Biochemist: This site on Lipocalin 6 from Rhipicephalus mixes acidic, basic and greasy side chains, many of them on loops. How does a nanobody cover the greasy ones without leaving charges stranded?

The target sequence is: MAPSNLVACLALATMAAGGFLPGRQEPVDFIRVVQVFPRAVTVYTSTNDTVMLCTTATRSYMDLEQKKAGYVWELKGHGGSAKKNITVNWQEGDAPDRPTYYIDDDLKHYHVGHGLYTDYDTCLVLKMFVLDYDQCMLWVKPEVVDEIPRHCRQNYKRYCHVRHATYNRELCEDNQ

The starting nanobody is: EVQLVESGGGLVQAGGSLRLSCVASGISISNVPMAWYRQPPGNERDWVATIVDDKTGYADSVKGRFTVSRDNAKNTLYLQMNSLEPEDTATYYCWDHRRDIWGQGTLVTVSS

Predicted starting complex, target first:
Amino acid sequence: MAPSNLVACLALATMAAGGFLPGRQEPVDFIRVVQVFPRAVTVYTSTNDTVMLCTTATRSYMDLEQKKAGYVWELKGHGGSAKKNITVNWQEGDAPDRPTYYIDDDLKHYHVGHGLYTDYDTCLVLKMFVLDYDQCMLWVKPEVVDEIPRHCRQNYKRYCHVRHATYNRELCEDNQ
Amino acid sequence: EVQLVESGGGLVQAGGSLRLSCVASGISISNVPMAWYRQPPGNERDWVATIVDDKTGYADSVKGRFTVSRDNAKNTLYLQMNSLEPEDTATYYCWDHRRDIWGQGTLVTVSS
């Protein structure tokens, strides 16, 4: 019952003591992510669909005691998709990098997200099932949309195999 | 060590009522998304109801007849089932969504 779990726990404790392995990092702490990102813009996604074009997310609530946060995603309606808002309601999951979420008031469908990389400053690589697709996305602070940090782009490539740009200044800033 | 234990199932005539309980031990469920599912004989588990904080949601087939609630002091999730129909016959399970933990189930049989 416990032997493999005990070994895994000891290994995690050793890594949590500040050890840094090449090509590895600590699991993303999603509760810390929500504190740092009041607003974000999607700049890459793994799906070849226009639904995510120019999508922004704005934090609409945060409860650190309960480890919950909500983000309103503004879907801009490109490519004939619907222009609408959805609220992604995040909650603590079974691991710090695997929060759970539900969308709007859909209490039937719970999902598990996967925070794959963040610098807790400018970007987040996030995998989740949303808008009918398993999406692997790069989200960035608005301040860096025109010059995405190299480490953000490199980690997106590492975790997401396909890259479709979802931000373009001409398209996103003039059109809604 | 961590357990969800359902109780309150049994045989009931159509039109009757039952109250199911799910007692959690080893964990608190007061701030946890909790759900009821049911598995009719020979079928897959179907969603019945969810409670998250002060929000509740129900499958269309049970809406208006079933009520999910929780008692934080007793660390217990409830499902009040009224106006029972033979199609409600199933094993009922509670589920802790955060931890992906299921109870053992309690059988409800609704006779015509």
């Amino acid at each position: 019952m416990a032997p493999s779990n005990l070994v895994a726990c000891l290994a995690l404790a050793t890594m949590a003591a500040g050890g840094f392995l090449p090509g590895r990092q600590e699991p993303v702490d999603f509760i810390r992510v929500v504190q740092v990102f009041p607003r974000a813009v999607t700049v890459y996604t793994s799906t070849n669909d226009t639904v995510m074009l120019c999508t922004t997310a704005t934090r609409s609530y945060m409860d650190l005691e309960q480890k919950k946060a909500g983000y309103v995603w503004e879907l801009k309606g490109h490519g004939g998709s619907a222009k609408k808002n959805i609220t992604v309601n995040w909650q603590e999951g079974d691991a710090p990098d695997r929060p759970t979420y539900y969308i709007d008031d859909d209490l039937k469908h719970y999902h598990v997200g996967h925070g794959l990389y963040t610098d807790y400053d400018t970007c987040l690589v996030l995998k989740m099932f949303v808008l009918d697709y398993d999406q692997c996305m790069l989200w960035v602070k608005p301040e860096v949309v025109d010059e995405i940090p190299r480490h953000c782009r490199q980690n997106y490539k590492r975790y997401c195999h396909v890259r479709h740009a979802t931000y373009n200044r001409e398209l996103c800033e003039d059109n809604q | 060590e961590v357990q969800l234990v359902e109780s309150g199932g049994g045989l009931v005539q159509a039109g009757g009522s039952l109250r199911l309980s799910c007692v959690a031990s080893g964990i608190s469920i007061s701030n946890v998304p909790m759900a009821w599912y049911r598995q009719p004989p020979g079928n897959e588990r179907d969603w019945v109801a969810t409670i998250v904080d002060d929000k509740t949601g129900y499958a269309d087939s049970v809406k208006g007849r079933f009520t999910v609630s929780r008692d934080n002091a007793k660390n217990t999730l409830y499902l009040q089932m009224n106006s029972l129909e033979p199609e409600d016959t199933a094993t009922y399970y509670c589920w802790d969504h955060r931890r992906d933990i299921w109870g053992q189930g309690t059988l409800v049989t609704v006779s015509s």

Structural biologist: All structures and outcomes here are predictions from a model, and real binding may differ. Numbering runs sequentially along each chain, without an antibody scheme. Mutations are always in the binder.

Biochemist: Take K55V+G57P in CDR2. K55 forms a salt bridge with target D105 and lies against L107, which G57 grazes. Is binding tighter or looser?

Structural biologist: Far looser, by prediction, with no reliable pose. Valine cannot form the salt bridge and proline restricts the backbone, so either could be responsible.

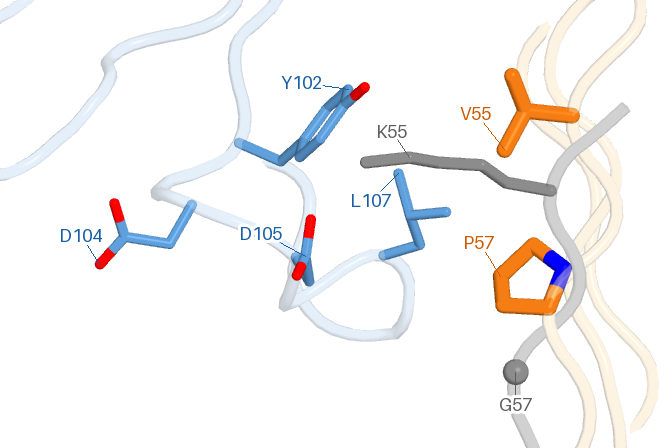
K55V+G57P near target D105 and L107, with old side chains gray, new ones orange and target residues blue. In every panel, a dashed line is a polar contact in that particular model; the description keeps to bonds found in a majority of the models.

Biochemist: Next is D53W+H97W+R98K. D53 in CDR2 pairs with target K68. In CDR3, H97 rests on target T100 and Y110, while R98 lies along E92 and G93, bonding to E92's carboxylate and backbone. Does this undermine the starting design?

Structural biologist: Yes, the model ranks it lower and cannot place it confidently. Lost polar contacts or two bulky tryptophans could explain that.

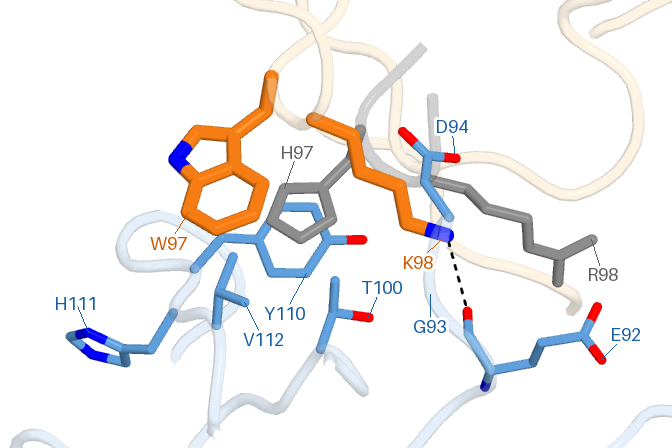
H97W and R98K beside target E92, T100 and Y110.

Biochemist: How does R98E alone, changing that partner of target E92, affect the bound state?

Structural biologist: It is predicted to be destabilised, and the pose is uncertain. A carboxylate facing E92 probably turns attraction into repulsion.

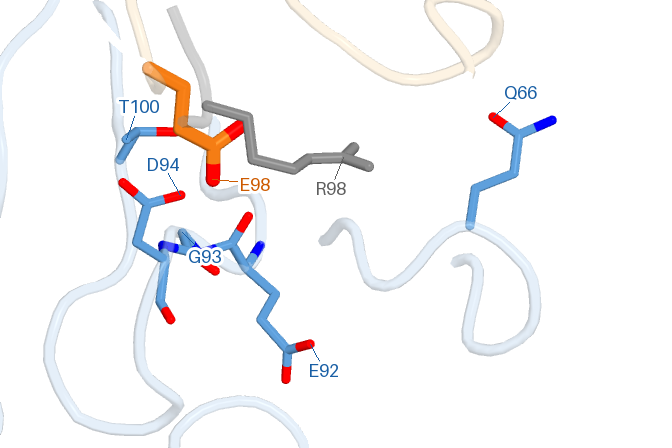
R98E near target E92, G93 and D94.

Biochemist: Evaluate D53V+R98K, at the salt bridges to target K68 and E92: better, worse or equivalent?

Structural biologist: A worse predicted binder, with no dependable pose. Valine drops a charge, while lysine keeps one but lacks arginine's flat, multiply hydrogen-bonding group. Their effects cannot be separated.

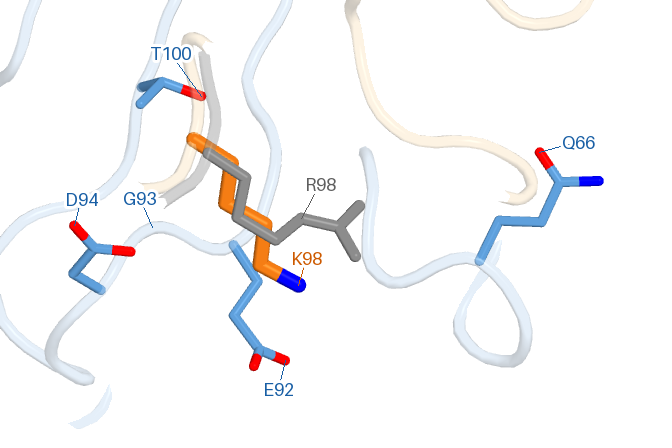
R98K near target E92, G93 and D94.

Biochemist: P33 in CDR1 sits against target Y110. Does P33K tighten or loosen binding?

Structural biologist: It loosens predicted binding greatly, and no convincing pose emerges. A long, charged side chain may not fit beside that ring.

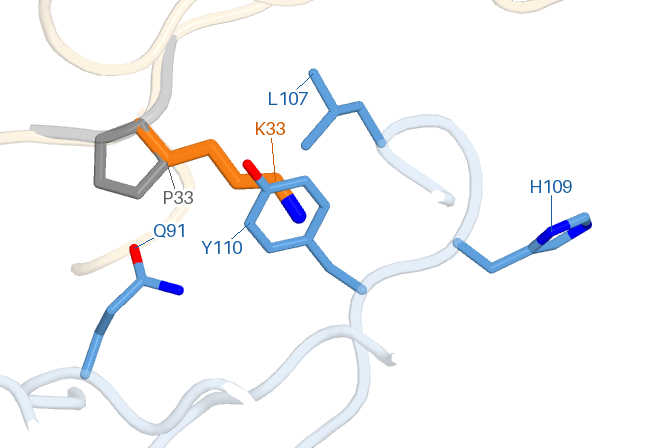
P33K laid onto the earlier design's pose, near target Q91 and Y110.

Biochemist: Does H97Q, replacing the ring that rests on target T100 and Y110, undermine the interface?

Structural biologist: No, it is predicted to build on it, and this becomes the current lead. Q97 still lies against Y110, and its backbone now hydrogen-bonds to that residue. The flexible side chain may let CDR3 settle more favorably.

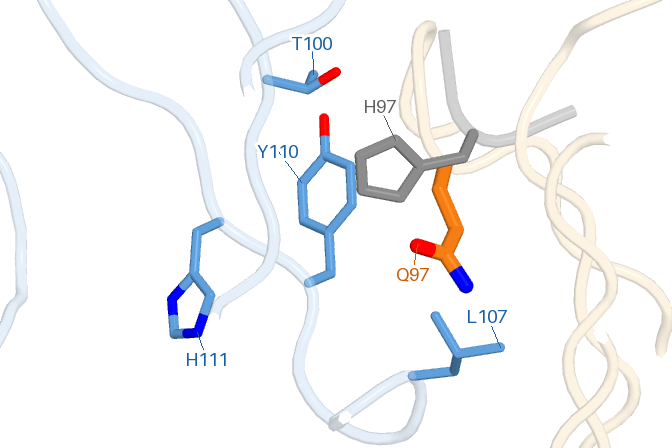
H97Q beside target T100 and Y110.

Biochemist: On that lead, P33 only brushes target Q91, while W95 in CDR3 and Q97 both contact Y110. What does P33T+W95I+Q97L do to the bound state?

Structural biologist: The model destabilises it and leaves the pose unresolved. Losing the broad indole or the polar amide might spoil the fit around Y110, though threonine could contribute too.

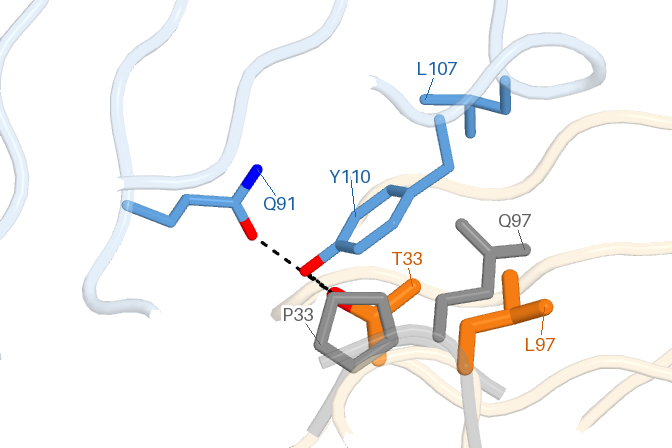
Q97L and P33T near target Q91, L107 and Y110.

Biochemist: Evaluate P33N+T50V. P33 brushes target Q91, and T50 in CDR2 touches L107 and hydrogen-bonds to its backbone.

Structural biologist: A much worse binder in the prediction, without a trustworthy pose. Valine has threonine's shape but no hydroxyl for that bond. That is a plausible cost, although P33N is not excluded.

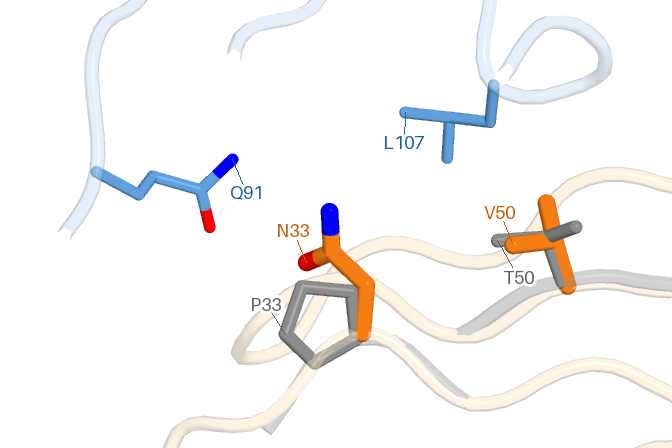
P33N+T50V laid onto the earlier design's pose, near target Q91 and L107.

Biochemist: T50N+R98K changes the partners of target L107 and E92. Tighter or looser than the current lead?

Structural biologist: Much looser, according to the model, which finds no secure placement. Both replacements stay polar, so precise geometry may matter at one or both positions.

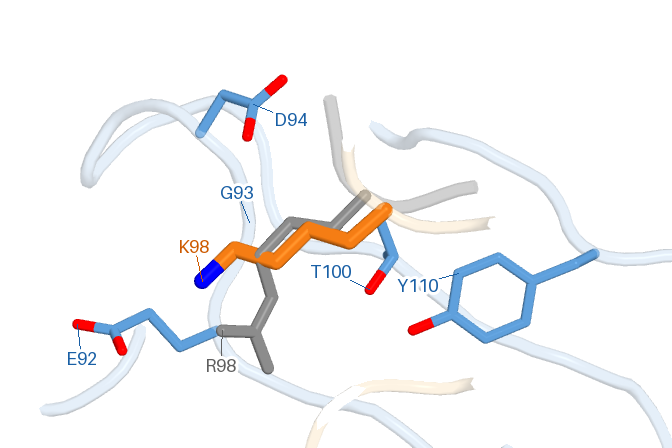
R98K near target E92, G93 and D94.

Biochemist: Does Q97F+R98W undermine what those residues do at target Y110 and E92?

Structural biologist: Yes, severely, in the prediction, and the pose is doubtful. Two aromatics may crowd the site, and neither supplies a positive charge for E92.

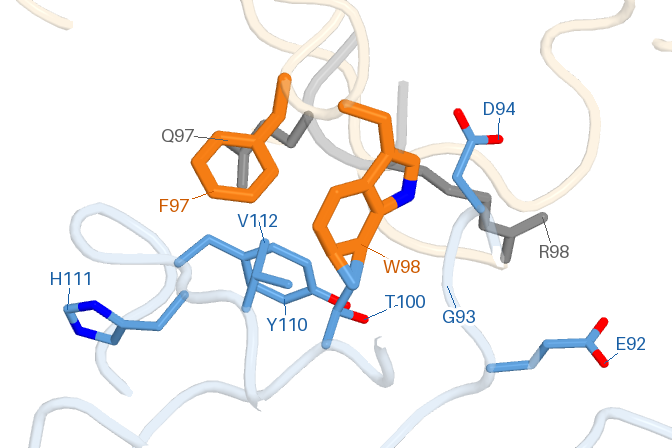
Q97F+R98W beside target E92, G93 and Y110.

Biochemist: K55 still pairs with target D105. How does K55D affect the bound state?

Structural biologist: It is strongly destabilised in the model, with no credible pose. Aspartate is probably repelled by D105 and neighboring D104.

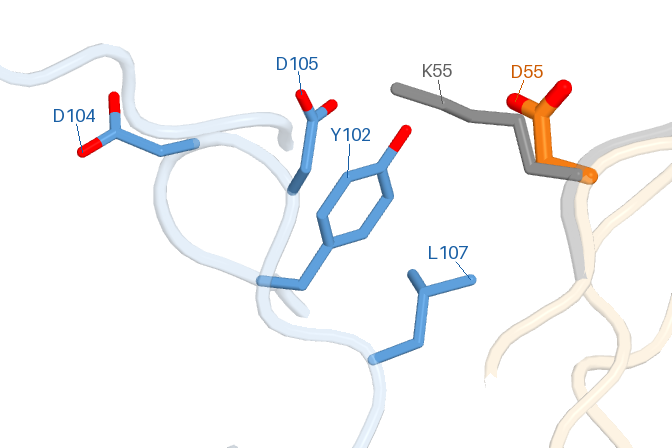
K55D laid onto the earlier design's pose, near target D104 and D105.

Biochemist: Evaluate V52D+R99Y. In the current lead, V52 in CDR2 rests on target L107, and R99 in CDR3 just reaches D94.

Structural biologist: A far better predicted binder, and now the current lead. D52 forms a salt bridge with target K68 and hydrogen bonds with Q91 and Y110. Y99 lies against target D94, and binder P33 settles onto Q91. The carboxylate seems well matched to those polar neighbors, but the mutations share the credit. Binder K55 loses its salt bridge to D105, so that pairing appears dispensable here.

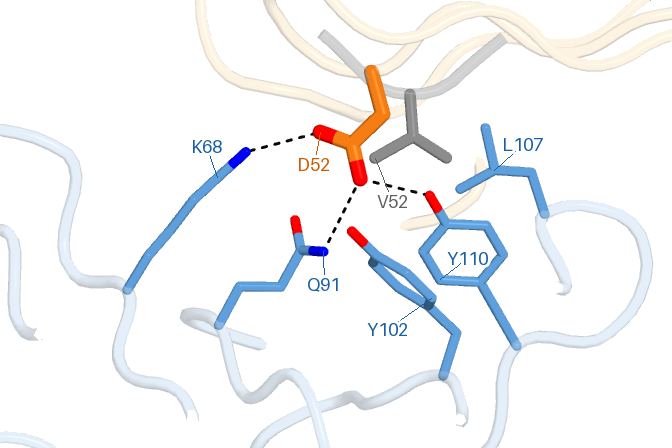
V52D among target K68, Q91 and Y110.

Biochemist: Now P33A+T56I+D100W. P33 contacts target Q91 and Y110, T56 in CDR2 grazes L107, and D100 in CDR3 has no steady partner. Tighter or looser?

Structural biologist: Tighter, by prediction, so all three carry forward into the current lead. Binder W100 lies across target Y110, H111 and V112. A33 keeps contact with Y110, and I56 still only grazes L107. Binder W95 gains contact with Y110, and Q97 touches and hydrogen-bonds to Q91. Meanwhile D52 loses its bond to Q91, and R98 its bond to the E92 backbone. Surface buried by the new indole is a likely benefit, though no design isolates it.

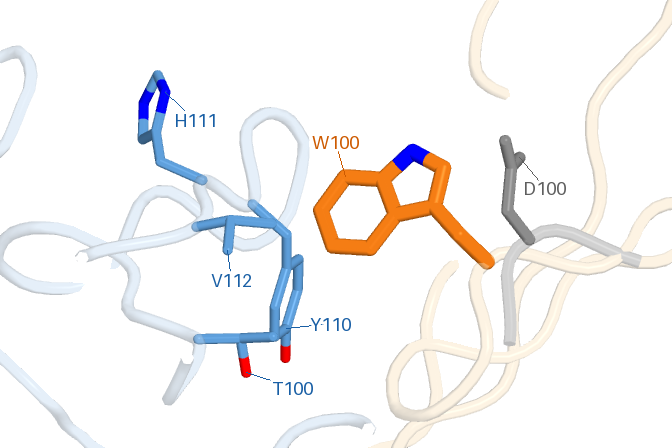
D100W beside target Y110, H111 and V112.

Biochemist: D52 now bonds to target K68 and Y110, and Q97 to Q91, T100 and the E92 backbone. R98 pairs with E92 and makes a backbone-to-backbone bond with D94. Does D52Q+Q97A+R98P undermine the current lead?

Structural biologist: Yes, it is predicted to fall far behind, with no settled pose. Two charges, an amide and a backbone NH disappear together, probably dismantling much of the polar network.

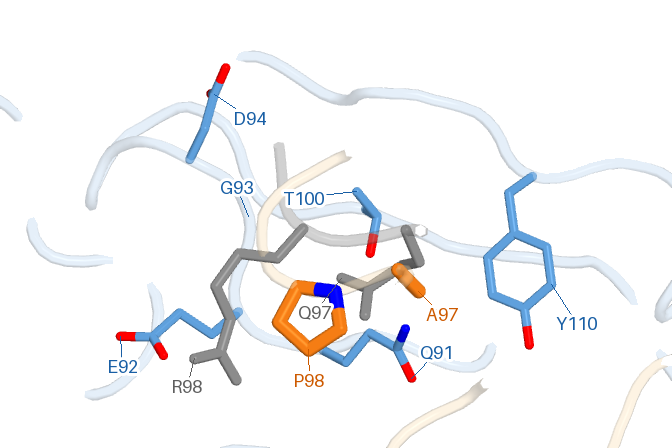
Q97A and R98P near target Q91, E92, D94 and T100.

Biochemist: What about the bound state with D52E+D53S+W100M? D52 holds target K68 and Y110, D53 now hardly reaches K68, and W100 covers Y110 through V112.

Structural biologist: The prediction is heavy destabilisation and an uncertain pose. Glutamate keeps the charge but may be too long, and methionine lacks the indole's flat face. Serine's part is unknown.

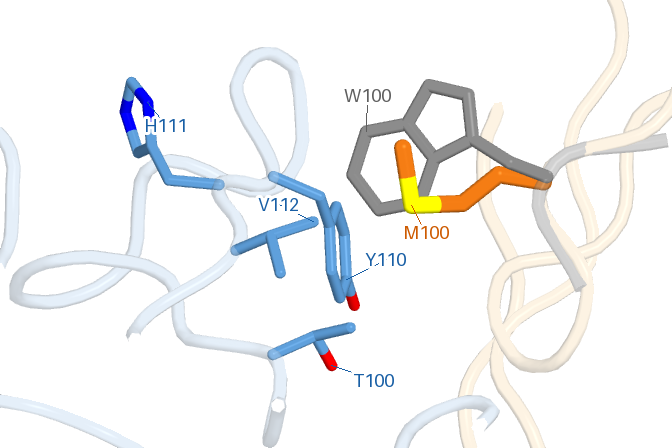
W100M laid onto the earlier design's pose, near target Y110, H111 and V112.

Biochemist: Evaluate A33S+G57F+Y99L. A33 touches target Y110, G57 skims L107, and Y99 rests on D94.

Structural biologist: Much worse in the model, which offers no firm pose. Phenylalanine may be too bulky in place of glycine, but the old contacts do not single out a cause.

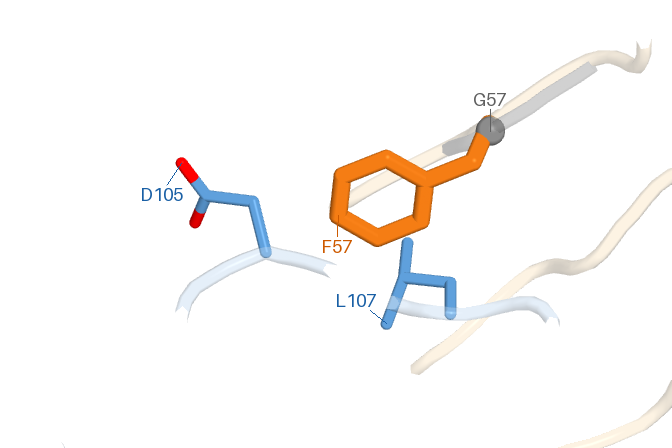
G57F laid onto the earlier design's pose, near target D105 and L107.

Biochemist: Which design is best overall?

Structural biologist: The one carrying P33A+V52D+T56I+H97Q+R99Y+D100W. It is predicted to bind far better than the start, with a confidently modelled interface.

Its sequence is: EVQLVESGGGLVQAGGSLRLSCVASGISISNVAMAWYRQPPGNERDWVATIDDDKIGYADSVKGRFTVSRDNAKNTLYLQMNSLEPEDTATYYCWDQRYWIWGQGTLVTVSS

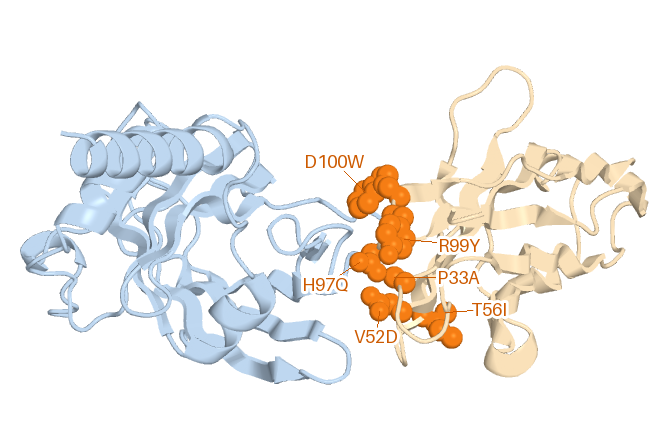
The final complex, with the target pale blue, the binder pale orange and side chains that differ from the start as orange spheres.

Biochemist: So what does this target want from a binder?

Structural biologist: The predictions favor surrounding target Y110 with a small A33, the indoles of W95 and W100, and polar partners. Among those, D52 offers a short acid that also reaches target K68, and Q97 an amide near Q91 and T100. R98 supplies a positive charge for target E92, and Y99 a ring against D94. On the other side, T50 hydrogen-bonds to the backbone of target L107, while framework W47 covers L107 and K108.

They disfavor acids at binder positions 55 and 98, and lysine at 33. Aromatics at 97, proline or phenylalanine at 57, and even conservative swaps such as R98K, T50V and D52E also appear only in poorer designs, though always alongside other mutations, so those warnings are less certain.